The target was a STAS domain from Idiomarina, possibly one part of a larger protein, and the binder was an antibody Fv. Nothing here rests on binding measurements: every structure and every outcome was computed.

Target sequence: MLASVKVSDDKTLVFSGSLTRHSVAKLWSQRKSWSVGSETRVDLTDVEVIDTAGVAFLLEILKLVGDGKGPLTCIGASEQLKQIARVSGVESLLSLS

Starting antibody: VH: EVQLVESGGGLVKPGGSLRLSCAASGFTVGSDEMHWVRQAPGKGLEWVSSIESGGGLTYYADSVKGRFTISRDNSGNSLFLQMNSLRVEDTAVYYCAREKLAFSGGRYNFLFDNWGQGTLVTVSS VL: QSVLTQTPSASGTPGQRVTISCSGSRSNIGANGVYWFQQFPGAAPQLLIYRNNVRPSGVPARFSGSKSDTSASLAISGLRSEDEAHYYCAAWDASTNTWVFGGGTKVTVL

In silico complex, binder last:
């Protein structure tokens, strides 16, 4: 399951594949090319699997594109993501829809 | 005013160790990504190591991996490079440098904006 | 051997335009913003250009940068004697998760 990221419309990071312990480091290594701004959104519609490392990765993106206070707008969030965010106590930092 | 001051360089024999320090002022060292970059006499710049802000993930050039360790002391506002198993080819001026996140042109940018004066490490028999 | 390739020297007379080239790969210059540093003898490098063509505050407009595919250029228009220095390009390399530098270009003002 290949993981990828691209910038769409200069405001959205579009992820696909997996956001897991095995994939997020390689995605993170591309951050210096993202050129994101304060209104950056994350599109997770094509993300097939996510684990707790994936949620931690989203929180690192929040630190990058904001002051860390949130929320980071995440569209296309799976029920798996919503459950991990709830159990981990980070729902206030992520705007999941 | 941002300042970075390196210290701890000197003459050491191959196989020896040195610990470099970089004292930071004008900013909090843990809030920005910090780097060590070296320059052998008469040669160009070579990136050595970095430590990310906050959680402090570390990265190393292949040439130093397993021998050098970057670290940071936020309470003392300092960056360190522990250099073990030194080789003649490690001889260089070592700079610490800041890469800060800055908003410009509607985007967050990574600015490699401040460098220290460097400290000389000489590895020689 | 530096990961990014620069010509080792360039020269011009005052008032001329000098162009410095920097060649890399898809994983560094092709994927990420290019940085340029100016280094005077005995001094630390100083940031001159970031994100291909952006000047930080205080850098004169005669310095300009550009990028095409996996190559980058720094141009100095209206060359002045104070521009005599070494110039280095750099970029993040996403495949190795490292910063990579060029070997440097010595600019001589004749």
């Amino acid at each position: 399951m290949l993981a990828s990221v691209k910038v769409s419309d200069d405001k959205t990071l579009v992820f696909s594949g997996s956001l897991t312990r095995h994939s997020v480091a390689k995605l993170w290594s591309q951050r210096k090319s993202w050129s994101v701004g304060s209104e950056t959104r994350v599109d997770l519609t094509d993300v097939e699997v996510i684990d707790t490392a994936g949620v931690a990765f989203l929180l690192e993106i929040l630190k990058l594109v904001g002051d860390g206070k949130g929320p980071l707008t995440c569209i296309g969030a799976s029920e798996q993501l919503k459950q991990i965010a709830r159990v981990s106590g980070v729902e206030s930092l992520l705007s999941l829809s | 005013e941002v300042q970075l001051v390196e210290s701890g360089g000197g003459l050491v024999k191959p196989g020896g160790s040195l610990r470099l320090s970089c004292a930071a002022s004008g900013f909090t060292v843990g809030s920005d990504e910090m780097h060590w970059v070296r320059q052998a006499p008469g040669k160009g710049l070579e990136w050595v190591s970095s430590i990310e802000s906050g959680g402090g993930l570390t990265y190393y050039a292949d040439s130093v991996k397993g021998r050098f360790t970057i670290s940071r002391d936020n309470s003392g506002n300092s960056l360190f490079l522990q250099m073990n198993s030194l080789r003649v080819e490690d001889t260089a001026v070592y700079y610490c440098a800041r890469e800060k996140l800055a908003f410009s042109g509607g985007r967050y940018n990574f600015l490699f904006d401040n460098w220290g004066q460097g400290t000389l490490v000489t590895v020689s028999s | 051997q530096s990961v990014l390739t620069q010509t080792p020297s360039a020269s011009g007379t005052p008032g001329q335009r000098v162009t410095i080239s920097c060649s890399g790969s898809r994983s560094n210059i092709g994927a990420n913003g290019v940085y340029w540093f100016q280094q005077f003898p005995g001094a630390a490098p100083q940031l001159l250009i970031y994100r291909n063509n952006v000047r930080p505050s205080g850098v004169p407009a005669r310095f300009s940068g550009s990028k095409s595919d996996t190559s980058a250029s720094l141009a100095i228009s209206g060359l002045r004697s104070e521009d005599e220095a070494h110039y280095y390009c750099a970029a993040w390399d996403a495949s190795t998760n490292t910063w990579v530098f060029g070997g440097g270009t010595k600019v001589t003002v004749l």

Numbering runs sequentially along each chain; antibody residues are marked heavy or light, and all others belong to the target. The starting site comprised a helical stretch bearing W28, R31 and K32, the loop from S35 to S38, and the neighboring L64 and V65. Each variant was compared with the parent sequence, meaning the best design up to that point.

## Variant 1

We begin with heavy E99Y/R107S and light R51H. Heavy E99 had formed a salt bridge with target K32, heavy R107 had rested against S35, and light R51 had made no lasting contact. The variant was predicted to bind worse and was set aside. It could not be placed reliably on the target, so the lost charge pair was only a plausible explanation.

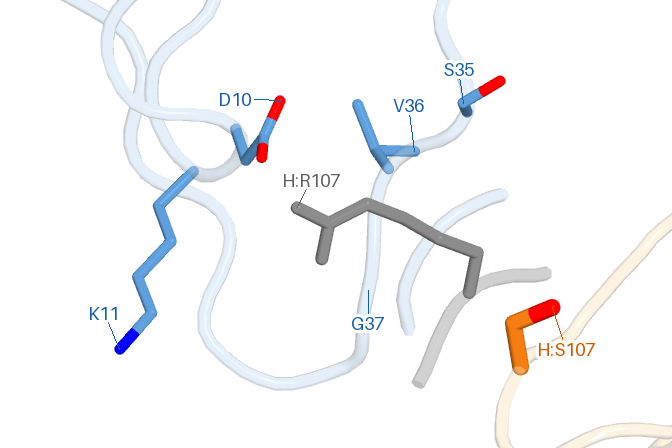
Heavy R107S near target S35 and V36, overlaid on the parent pose, with the old side chain gray, the new one orange and target residues blue. Only one of the repeated predictions is pictured each time, with dashes for its possible hydrogen bonds; the text follows the consensus of the predictions, so the two can differ.

## Variant 2

Heavy E33V/R107Y replaced the glutamate that paired with target R31 and K32, along with the arginine beside S35. Predicted affinity decreased, and the parent stayed. No dependable complex emerged, but valine cannot balance positive charges, which may have mattered.

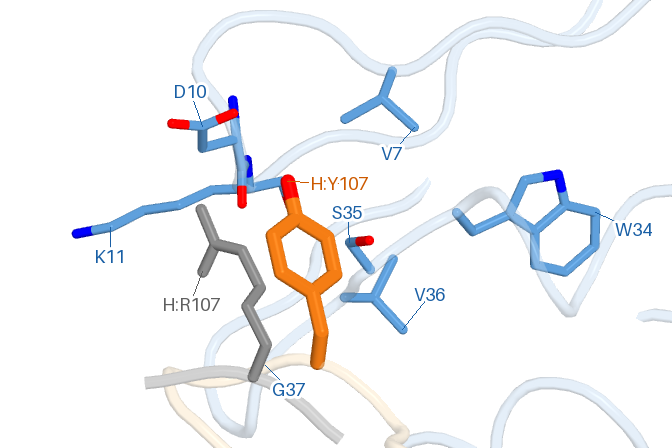
Heavy R107Y near target W34, S35 and V36, overlaid on the parent pose.

## Variant 3

Heavy R107Y appeared again, now with light A31L/W99L. The arginine had lain against target S35, light A31 had grazed S33, and light W99 had leaned on K32. The combination was predicted to be harmless, but no improvement, and was not kept. Heavy Y107 reached K11, S35 and V36, the backbone of light L31 hydrogen-bonded to S33, and light L99 lost touch with the target. Gains and losses may have canceled. Since tyrosine was tolerated here, suspicion for the previous result fell on heavy E33V.

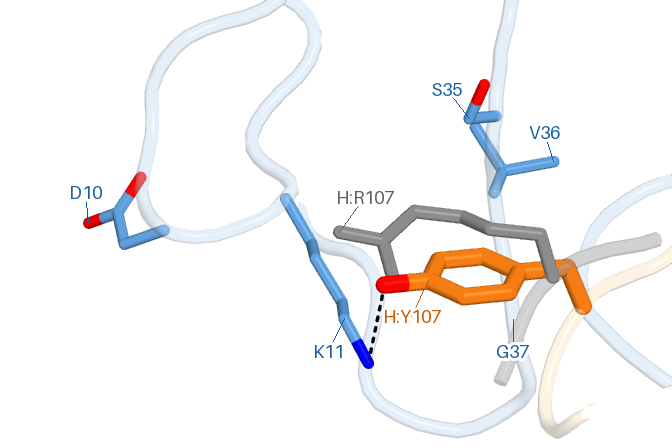
Heavy R107Y beside target K11, S35 and V36.

## Variant 4

Next came heavy F110I and light A94I. The phenylalanine had fitted against target R31, K32 and L64, while the alanine's backbone had hydrogen-bonded to S29. The pair was computed to be unfavorable and was dropped. The binding geometry was uncertain; perhaps isoleucine covered the long arginine and lysine side chains less well than a flat ring.

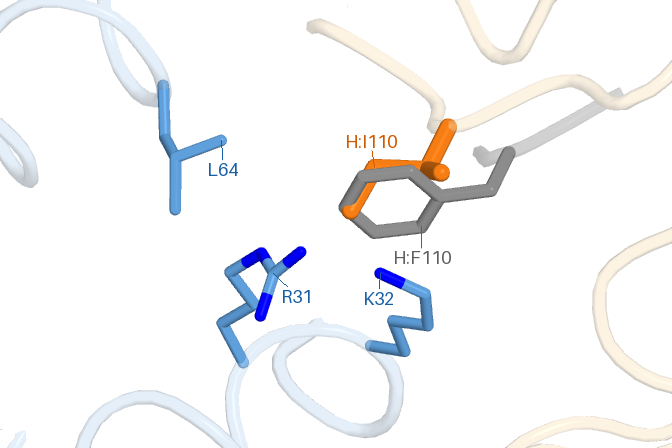
Heavy F110I with target R31, K32 and L64.

## Variant 5

This variant combined heavy S31D/L101F/R107Y with light N97Q. Heavy S31 had no regular partner, heavy L101 met target L64, heavy R107 met S35, and light N97 skimmed S29. Together the substitutions were expected to hurt, and none was retained. Without a trustworthy model of the complex, the cause remained open.

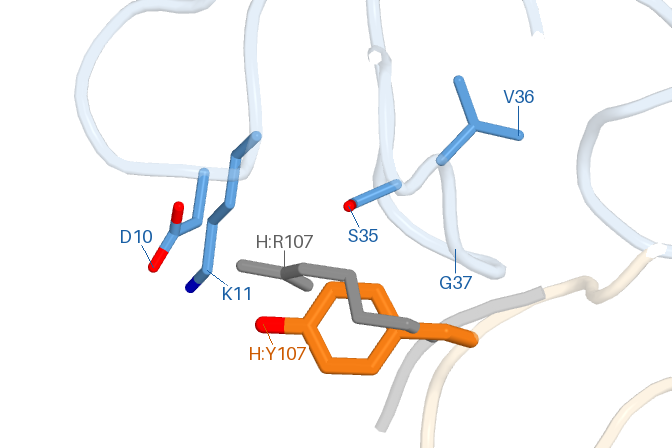
Heavy R107Y near target K11, S35 and V36.

## Variant 6

Heavy E52V/S53G/G55S/L57Y rewrote much of CDR-H2. Of these positions, only heavy E52 had engaged the target consistently, through a hydrogen bond to W28 and a salt bridge with R31. The variant was predicted to bind far better and became the parent sequence.

Heavy V52 now lay against W28, heavy Y57 covered V24, A25 and W28, and heavy G53 and S55 brushed E60. The unchanged heavy Y59 gained a hydrogen bond to the A25 backbone, although light W92 lost its bond to the S29 backbone. Burying this hydrophobic face of the helix probably outweighed the lost salt bridge, but no single substitution could claim the credit.

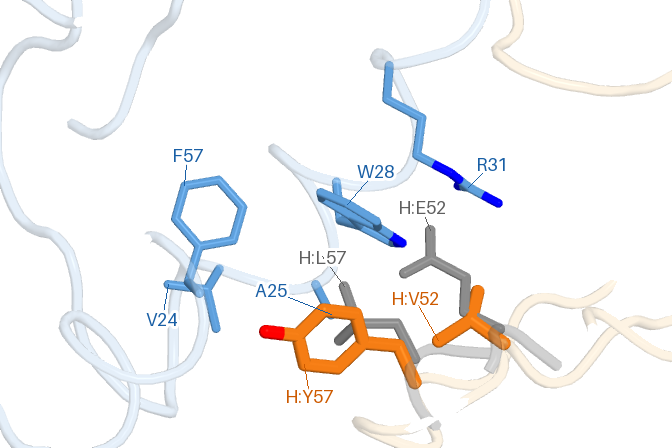
Heavy L57Y and E52V with target V24, A25, W28 and R31, the old binder overlaid on the new pose.

## Variant 7

In heavy V52E/Y57S with light N97F/W99L, the heavy residues being replaced had covered target V24, A25 and W28. Light N97 had by now settled against S29 and Q30, and light W99 still touched K32. Predicted affinity fell, so the parent stood.

The antibody shifted on the target. Heavy E52 recovered its salt bridge with R31 and light F97 met A25, K26 and S29, but heavy S57 and light L99 found no stable partners, and heavy Y59 let go of the helix. This again suggested that covering W28 was worth more than the charge pair.

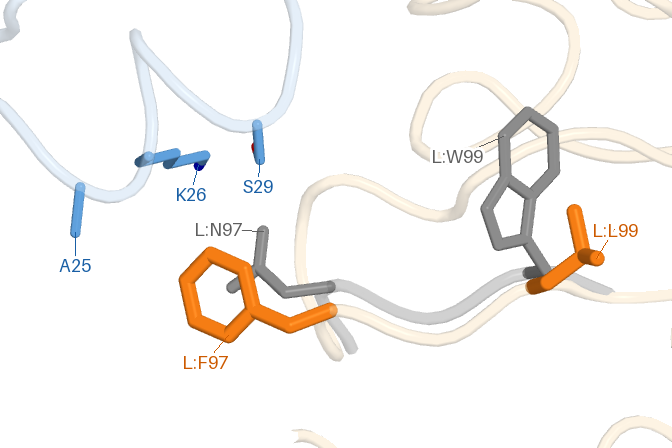
Light N97F and W99L with target A25, K26 and S29, the old binder overlaid on the new pose.

## Variant 8

Heavy F103K and light N97D changed a phenylalanine with no persistent target contact and the asparagine next to S29 and Q30. These substitutions were computed to be favorable, and both were carried forward. Heavy K103 just reached V65 and D67, while light D97 hydrogen-bonded to S29. Each new charge sat near an opposite one on the target, D67 or K26, so either could have contributed.

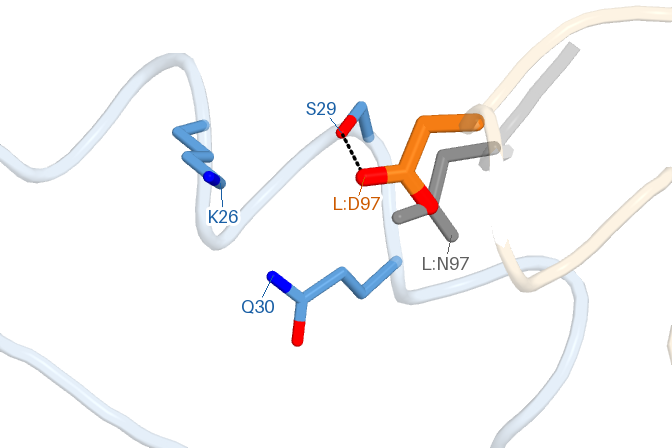
Light N97D beside target K26, S29 and Q30.

## Variant 9

Heavy S55D/E99D put aspartate in place of the serine resting on target E60 and the glutamate paired with K32. The result was predicted to bind much worse and was discarded. Heavy D99 preserved the salt bridge, but heavy D55 brought negative charge close to E60, and heavy V52 lost contact with W28. Repulsion was the likelier culprit, though the shorter acid at heavy 99 may also have cost something.

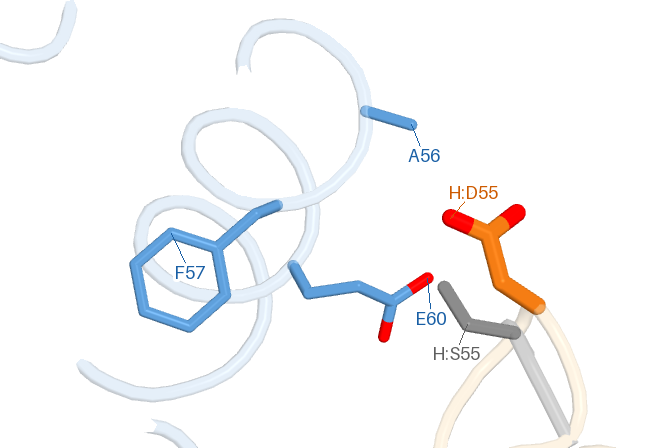
Heavy S55D near target A56, F57 and E60.

## Variant 10

Heavy F110D and light W92S exchanged two aromatic residues for small polar ones. Both rings had flanked target K32, and the tryptophan had also touched S29. Predicted affinity dropped sharply, leaving the parent in place. No credible pose was found. A lysine has a long hydrocarbon stem as well as a charge, and an extra acid probably could not replace the rings around it.

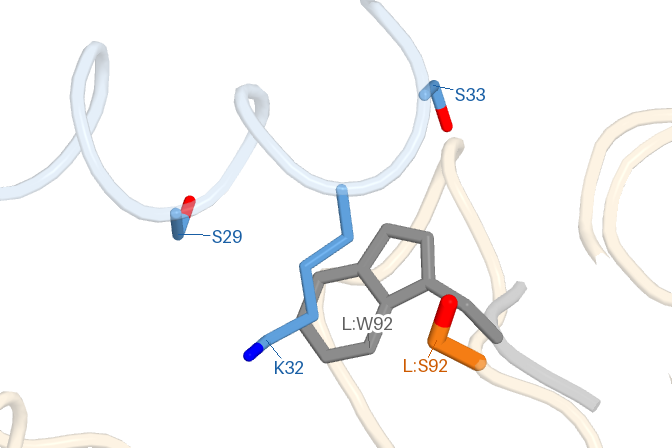
Light W92S with target S29, K32 and S33, overlaid on the parent pose.

## Variant 11

Here the substitutions were heavy A102I and light V54I/W99Q. Only the tryptophan had been in sustained contact with the target, at K32. Predicted affinity increased, and this became the parent sequence. Neither isoleucine engaged the target, and light Q99 only grazed K32. Elsewhere, heavy R107 and light N32 gained hydrogen bonds to the backbones of S35 and S33, respectively. The loops may have settled differently, but the substituted residues' own contacts did not explain the gain.

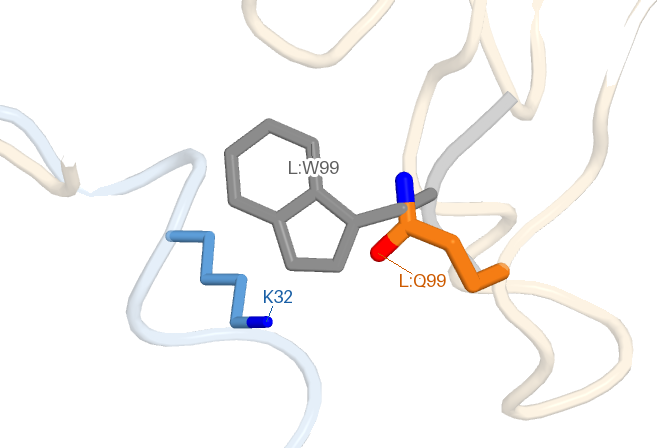
Light W99Q beside target K32.

## Variant 12

Heavy L101F and light S95G altered the leucine against target L64 and a serine whose backbone hydrogen-bonded to K26. The pair was predicted to be very harmful and was rejected. Heavy F101 still met L64, but light G95 scarcely reached K26. Heavy K103 came away from L64, and heavy S55 lost a hydrogen bond to E60. The ring may have crowded its neighbors, or glycine may have loosened CDR-L3.

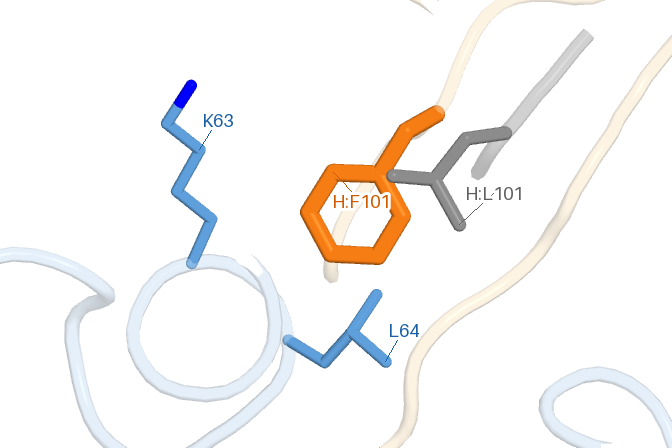
Heavy L101F with target K63 and L64.

## Variant 13

Now consider heavy Y57W/K103I. The tyrosine had covered target V24, A25 and W28, and the lysine had come to hydrogen-bond with the backbone of K63, L64 and G66. This change was expected to hurt badly, and the parent was kept. Heavy W57 reached further, adding target F57 and E60, while heavy I103 disengaged. Isoleucine cannot donate side-chain hydrogen bonds to the carbonyls at a helix end, a likely loss, although the tryptophan was never tested alone.

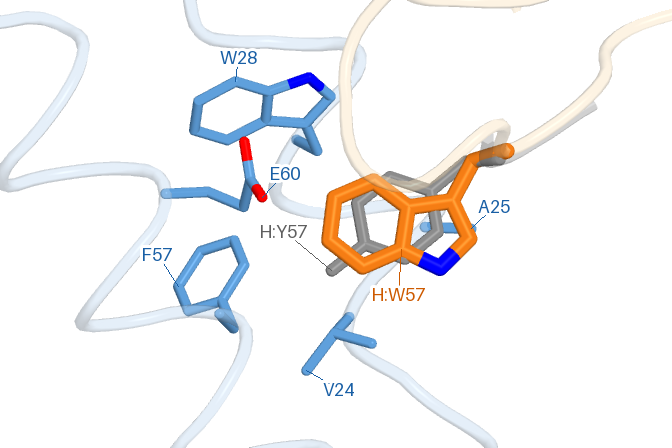
Heavy Y57W with target V24, A25, W28, F57 and E60.

## Variant 14

Heavy E33L/V52T/Y57S/R107E changed several parts of the interface. Heavy E33 had paired with target R31 and K32, heavy V52 and Y57 had covered the W28 patch, and heavy R107 had bonded to the S35 backbone. The variant was computed to be strongly unfavorable and went no further. Its placement was unresolved, but giving up both charge pairing and hydrophobic cover was a plausible reason.

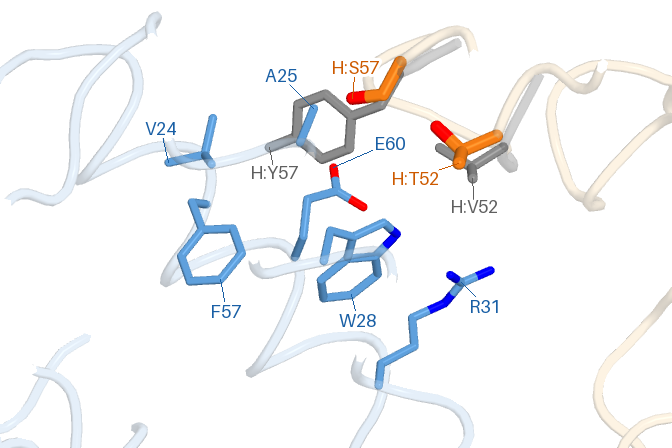
Heavy Y57S and V52T near target V24, A25, W28 and R31, overlaid on the parent pose.

## Variant 15

Heavy E99L came with light N32G/T96I. The glutamate had paired with target K32, light N32 had hydrogen-bonded to the S33 backbone, and light T96 had no steady partner. Predicted affinity decreased greatly, and the parent remained. There was no reliable complex to inspect, though neither leucine nor glycine could have supplied the polar side-chain interaction it replaced.

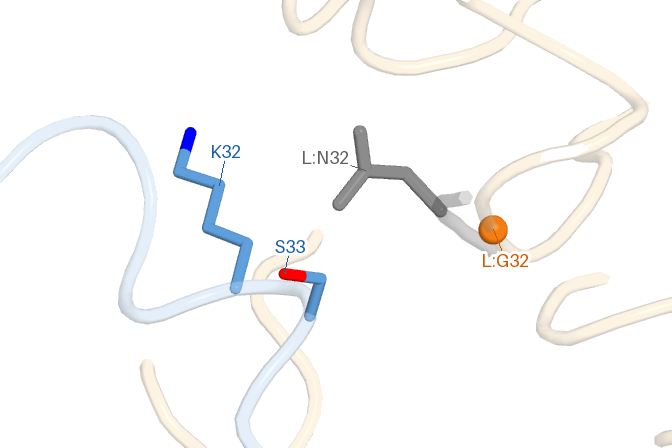
Light N32G near target K32 and S33, overlaid on the parent pose.

## Variant 16

Heavy L101Y/R107Y and light S95R replaced residues touching target L64, the S35–G37 loop and K26, respectively. This variant was predicted to bind far worse and was not adopted. Heavy Y101 added a hydrogen bond to the L64 backbone, and light R95 kept the backbone bond to K26, but heavy Y107 made only glancing contact with S35. As with phenylalanine at heavy 101, heavy K103 came off L64 and heavy S55 lost its bond to E60, suggesting that a ring there disturbed the surrounding fit.

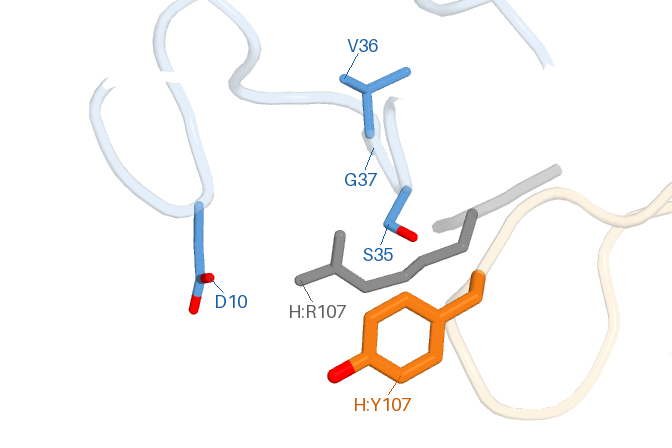
Heavy R107Y near target S35, V36 and G37.

## What the predictions favored

The best design was variant 11, carrying heavy E52V/S53G/G55S/L57Y/A102I/F103K and light V54I/N97D/W99Q. It was predicted to bind far better than the starting antibody, and its interface was modelled with confidence.

Final antibody: VH: EVQLVESGGGLVKPGGSLRLSCAASGFTVGSDEMHWVRQAPGKGLEWVSSIVGGSGYTYYADSVKGRFTISRDNSGNSLFLQMNSLRVEDTAVYYCAREKLIKSGGRYNFLFDNWGQGTLVTVSS VL: QSVLTQTPSASGTPGQRVTISCSGSRSNIGANGVYWFQQFPGAAPQLLIYRNNIRPSGVPARFSGSKSDTSASLAISGLRSEDEAHYYCAAWDASTDTQVFGGGTKVTVL

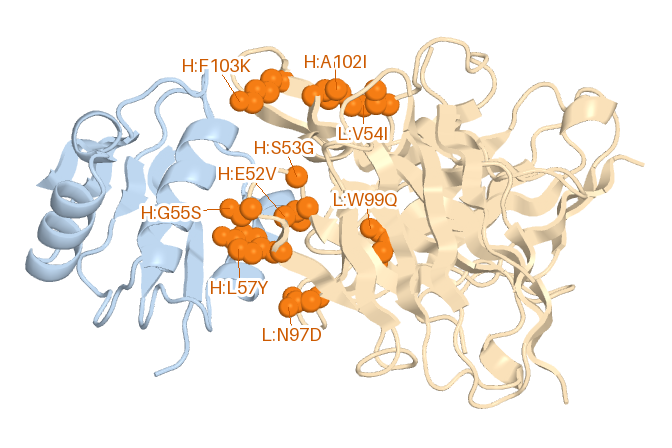
The whole final complex, with the target pale blue, the binder pale orange and side chains that differ from the start shown as orange spheres.

Because substitutions always came in groups, the lessons for individual positions were inferences. The predictions favored glutamates at heavy 33 and 99 facing the target's R31–K32 pair, with aromatic heavy F110 and light W92 alongside. They favored hydrophobic cover for V24, A25 and W28, supplied by heavy V52 and Y57, with heavy Y59 continuing along the helix. Around L64, they preferred leucine at heavy 101 and a lysine at heavy 103 that could reach the backbone.

Polar contacts completed the rim: small, neutral heavy S55 by E60, acidic light D97 by K26 and S29, and light N32 and heavy R107 on the backbones of S33 and S35. The changes to avoid were removing the acids or those two rings around K32, uncovering W28, placing an acid beside E60, and putting an aromatic ring at heavy 101.